Engineer: Which surface of the target does this minibinder cover?

Analyst: A largely hydrophobic stretch of helices and strands on the Prevent-host-death protein from a Chloroflexota bacterium. All structures and outcomes here come from computation, not experiment.

Engineer: The target is: MDLNELLDSVTYVRDEEEHIIAVEVPIEMWRVLLDQIQQMEEREKARQNLARLRRSHETGGAPDQP

The starting binder is: MSILEKLKKALKNPNLSENEKLIIAMAIIIYDFMEQVGLKSVDELYYKIPDNNKNVVIYPAKDPKKKSESSKIIKKIARAAKKILKAL

Substitutions and bare position numbers refer to the binder; residues named on their own are the target's. What does p.Ile29Gly/p.Ile30Leu/p.Asp43Ser/p.Val57Thr do?

Analyst: Isoleucine at 29, in helix 2, rests against Val10. The modelled interface deteriorates. Glycine only grazes Tyr12, so lost packing may contribute; threonine at 57 adds no contact.

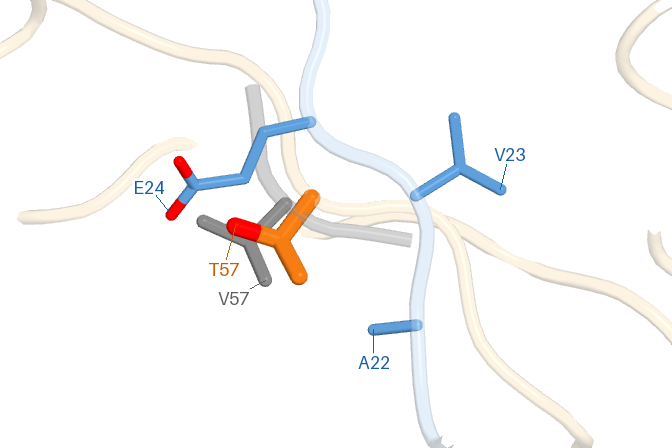
Here p.Val57Thr lies beside Ala22, Val23 and Glu24, with the old side chain gray, the new orange and target residues blue. The close-ups each come from a single predicted structure, whose polar contacts are dashed; only those that persist from model to model count as bonds in the text.

Engineer: And p.Ala25Gly/p.Ile29Ala/p.Tyr47Pro?

Analyst: Position 25 brushes Leu3 and Leu6, 29 meets Val10, and 47 meets Trp30. This candidate comes out behind in the prediction. Alanine hardly reaches Val10, and proline, though still against Trp30, may distort strand 1.

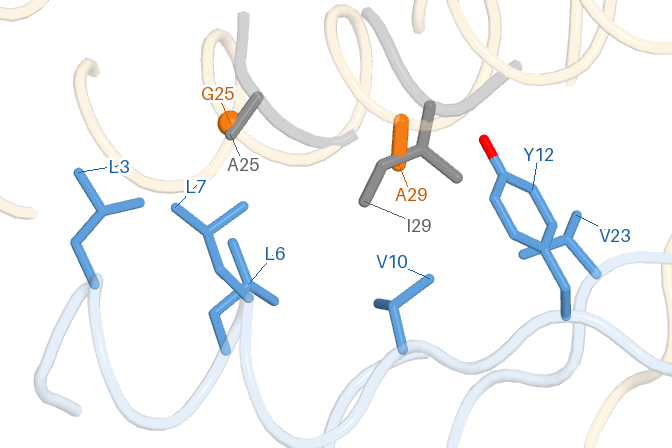
Substitutions p.Ile29Ala/p.Ala25Gly near target Leu3, Leu6 and Val10.

Engineer: What about p.Lys21His/p.Lys83His?

Analyst: The first lysine skims Leu3; the second, in helix 3, pairs with Glu44. The prediction is about level. Histidine at 83 meets Met40 instead, suggesting that salt bridge is dispensable.

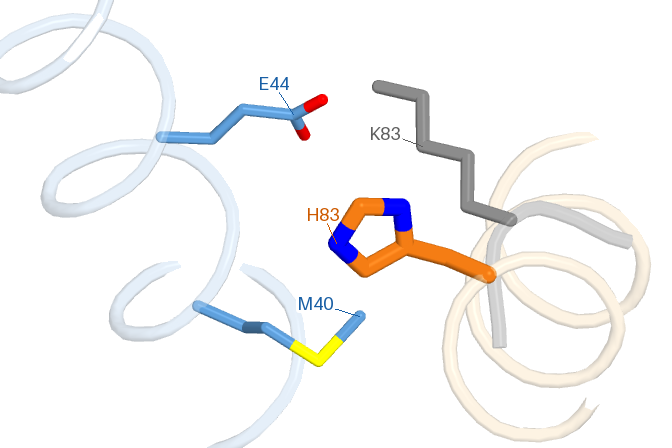
Substitution p.Lys83His with target Met40 and Glu44.

Engineer: How does p.Leu11Met/p.Asn19Thr/p.Lys21Arg/p.Val57Phe fare?

Analyst: Position 11 contacts Leu3, 19 hydrogen-bonds to Gln36, and 57 grazes the target strand. The modelled interface holds steady. Threonine keeps the bond, while phenylalanine covers Val13 and Glu24, perhaps offsetting lost packing at 11.

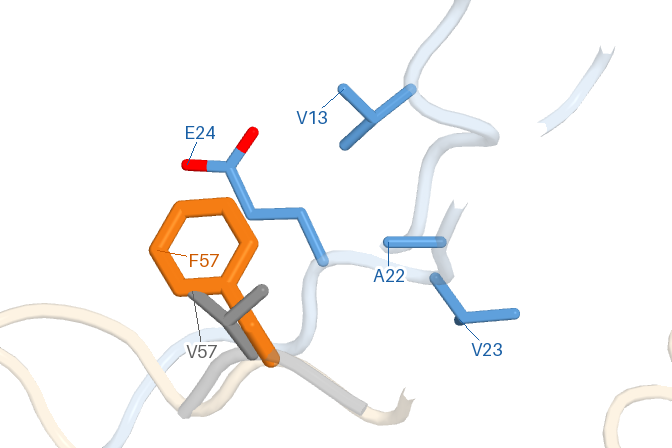
Substitution p.Val57Phe with target Val13 and Glu24.

Engineer: And p.Ile49Tyr/p.Val57Asn/p.Ile58Tyr/p.Lys76Asn?

Analyst: Position 49 touches Ile27, 58 in strand 2 touches Trp30, and 76 forms a salt bridge with Glu41. The predicted loss is large. Both tyrosines add contacts, but the bridge disappears, and their rings may crowd Trp30.

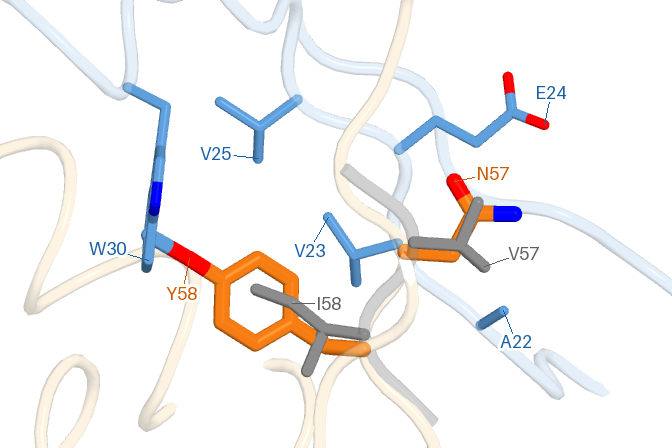
Substitutions p.Ile58Tyr/p.Val57Asn near target Val23, Glu24 and Trp30.

Engineer: What of p.Phe33Val/p.Gln36Met/p.Asn55Phe/p.Val56Trp?

Analyst: Phenylalanine at 33 spans Ile20 through Val23; valine at 56 sits against Ile27 and Trp30. By the model, this candidate is far less likely to bind. Position 33 now meets Tyr12 and Val23, while tryptophan trades Ile27 packing for Val25, possibly too bulky for this strand.

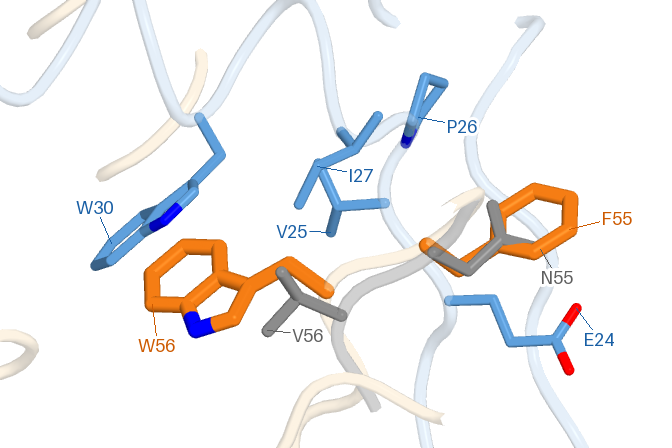
Substitutions p.Val56Trp/p.Asn55Phe near target Glu24, Val25, Ile27 and Trp30.

Engineer: And p.Asn53Asp/p.Ile77Leu?

Analyst: Loop position 53 skims Ile27 and Arg31; 77 nestles among Trp30, Leu33, Leu34 and Ile37. The predicted outcome hardly moves. Leucine retains only Ile37, so the contacts don't explain this tolerance.

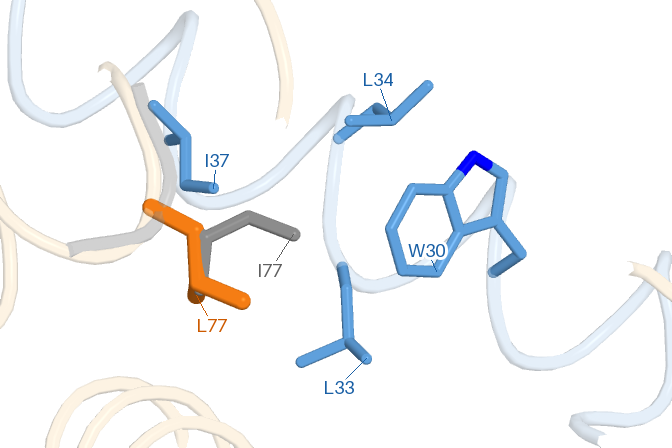
Substitution p.Ile77Leu with target Trp30, Leu33, Leu34 and Ile37.

Engineer: What happens with p.Glu18Phe/p.Lys76Phe/p.Ala80Ser?

Analyst: Position 18 brushes Asp2, 76 pairs with Glu41, and both 76 and 80 touch Ile37. The result is a predicted loss. Phenylalanine at 18 gains Leu3, but the vanished salt bridge and serine's lack of contact probably outweigh that.

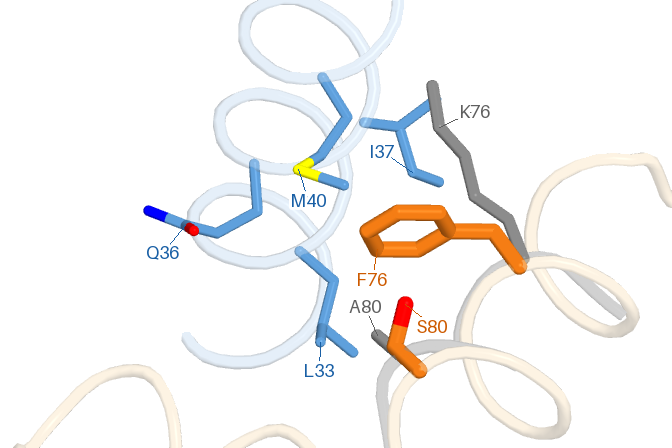
Substitutions p.Lys76Phe/p.Ala80Ser near target Ile37 and Met40, with the old binder overlaid on the new pose.

Engineer: And p.Asn53Leu/p.Val56Arg?

Analyst: Valine at 56 lies against Ile27 and Trp30, its backbone bonded to Val25. The modelled interface deteriorates. Arginine preserves the bond but loses Ile27; a charge plausibly suits this hydrophobic patch poorly.

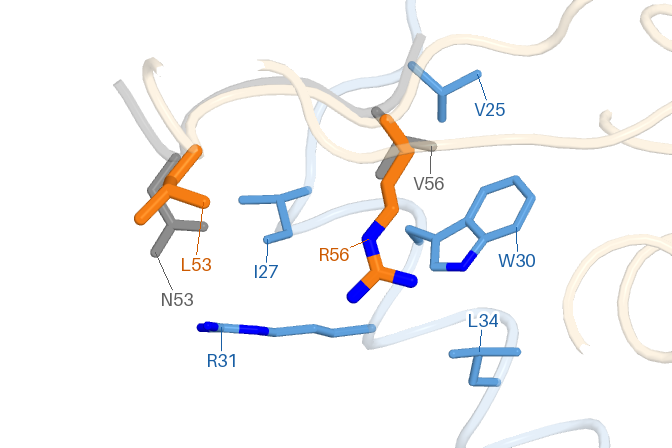
Substitutions p.Val56Arg/p.Asn53Leu near target Val25, Ile27 and Trp30.

Engineer: How about p.Ile23Met/p.Phe33Leu/p.Asn53Arg/p.Ile74Lys?

Analyst: Position 23 meets Leu33 and Ile37, 33 covers Ile20 through Val23, and 74 grazes Trp30. This candidate falls behind in the prediction. Methionine adds Gln36, leucine keeps only Ala22, and 58 loses its Trp30 packing. Lysine at 74 might disturb that hydrophobic neighbourhood.

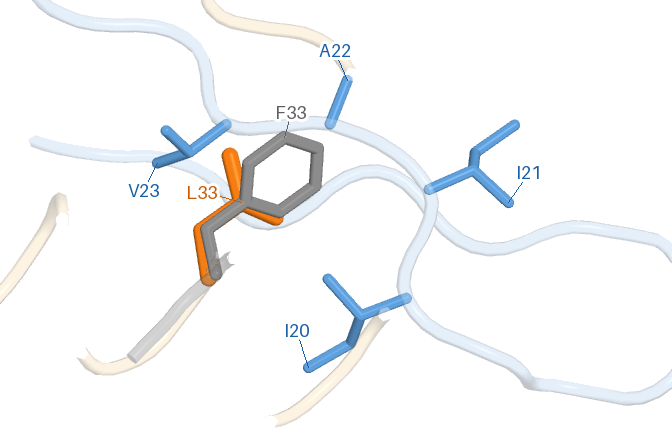
Substitution p.Phe33Leu with target Ile20 through Val23.

Engineer: And p.Phe33Leu/p.Lys76Arg?

Analyst: Phenylalanine covers that same stretch; lysine reaches Ile37 and Glu41. The modelled interface improves, making this the current lead. Leucine contacts Ala22 and Val23, arginine keeps the Glu41 bridge, and 29 and 37 gain Val23 and Ile21 respectively. The smaller leucine may let helix 2 settle, though neither substitution is isolated.

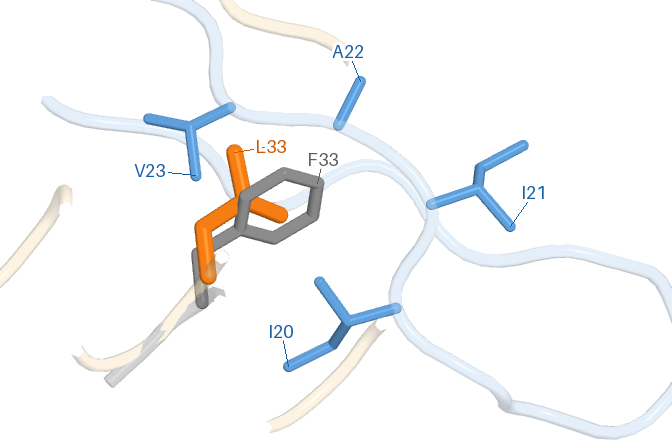
Substitution p.Phe33Leu with target Ile20 through Val23.

Engineer: From there, p.Ala25Pro/p.Leu33Ile/p.Tyr47Val/p.Ile77Thr?

Analyst: Leucine at 33 meets Ala22 and Val23; 77 lies along the Trp30 helix. Binding becomes less likely, by the model. Position 33 loses Ala22, and polar threonine merely skims Leu33 and Ile37. Proline contacts Leu6 but may strain helix 2.

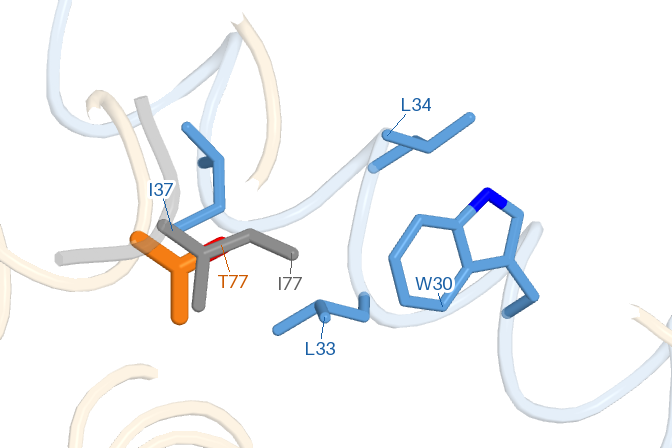
Substitution p.Ile77Thr with target Trp30, Leu33, Leu34 and Ile37.

Engineer: What about p.Ile23Arg/p.Ile73Val?

Analyst: Position 23 touches Leu33 and Ile37; 73 touches Trp30 and Leu34. The prediction roughly matches the current lead. Valine keeps both partners, while arginine exchanges Ile37 for Met40 and a Gln36 hydrogen bond, apparently an even trade.

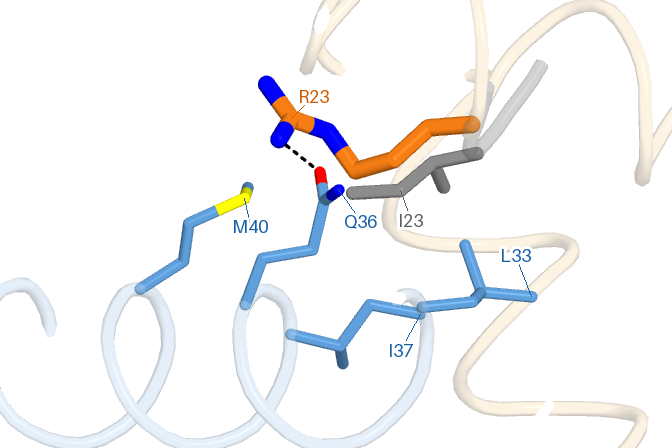
Substitution p.Ile23Arg with target Leu33, Gln36, Ile37 and Met40.

Engineer: And p.Ala25Gly/p.Val57Arg/p.Lys83Leu?

Analyst: All make glancing contacts: 25 with Leu3 and Leu6, 57 with Ala22 through Glu24, 83 with Glu44. A predicted gain makes this the current lead. Arginine lies across Val13 and Ala22 and forms a salt bridge with Glu24, a plausible contributor, although all three substitutions arrive together.

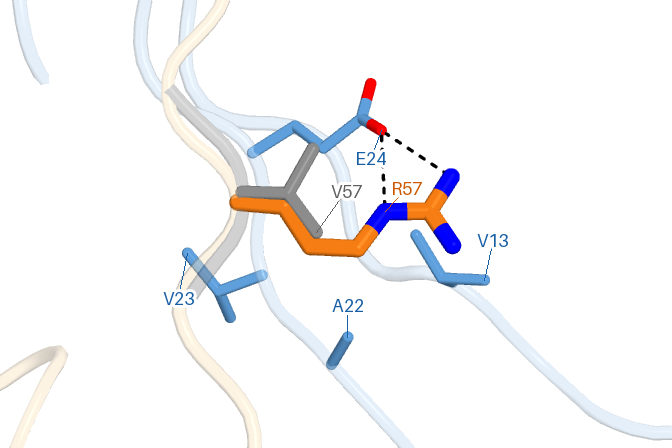
Substitution p.Val57Arg with target Val13, Ala22 and Glu24.

Engineer: How does p.Leu33Phe/p.Ile58Tyr/p.Arg76Tyr fare?

Analyst: Position 33 meets Ala22 and Val23, 58 meets Trp30, and 76 bonds to Gln38 and Glu41. The modelled interface deteriorates sharply. Phenylalanine spreads further and tyrosine at 58 hydrogen-bonds to Trp30, but 76 loses both polar partners. That loss, or crowding at 58, may be responsible.

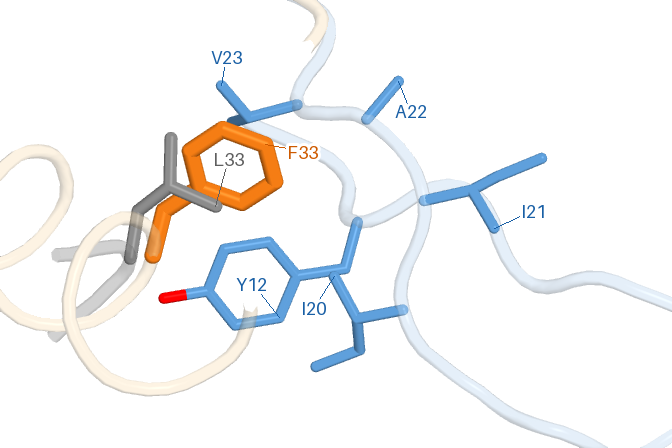
Substitution p.Leu33Phe with target Tyr12 and Ile20 through Val23.

Engineer: And p.Lys21Arg/p.Gln36His/p.Tyr46Glu/p.Asn52Asp?

Analyst: Position 21 brushes Leu3 and 36 rests on Ile20; 46 and 52 lack stable target partners. This candidate comes out ahead in the prediction and becomes the current lead. Those contacts persist, while 77 regains Leu34 and 73 loses Trp30, leaving the gain unexplained.

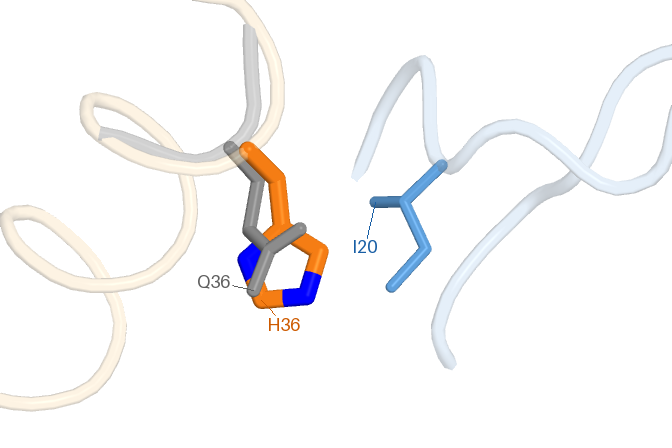
Substitution p.Gln36His with target Ile20.

Engineer: Which design is best overall?

Analyst: That one, far ahead of the start, with a confidently predicted interface. It carries p.Lys21Arg/p.Ala25Gly/p.Phe33Leu/p.Gln36His/p.Tyr46Glu/p.Asn52Asp/p.Val57Arg/p.Lys76Arg/p.Lys83Leu.

Its sequence is: MSILEKLKKALKNPNLSENERLIIGMAIIIYDLMEHVGLKSVDELEYKIPDDNKNVRIYPAKDPKKKSESSKIIKRIARAAKLILKAL

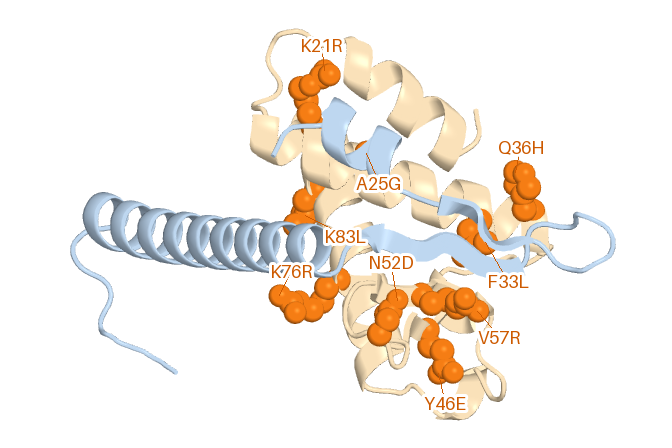
The final complex, target pale blue and binder pale orange, with side chains that differ from the start as orange spheres.

Engineer: So what does this target want?

Analyst: The predictions favor backbone pairing from 54, 56 and 58 to Ile27, Val25 and Val23, with compact, branched hydrophobic side chains at 56 and 58 against Trp30. They favor aliphatic residues nearby: isoleucine at 29, leucine at 33, and isoleucine or leucine at 77. Positive charges at 57 and 76 complement Glu24 and Glu41.

They disfavor shrinking 29, bulk or charge at 56, tyrosine at 58, a neutral residue at 76, and proline within a helix or strand. Since every candidate combines substitutions, each of these preferences remains an inference.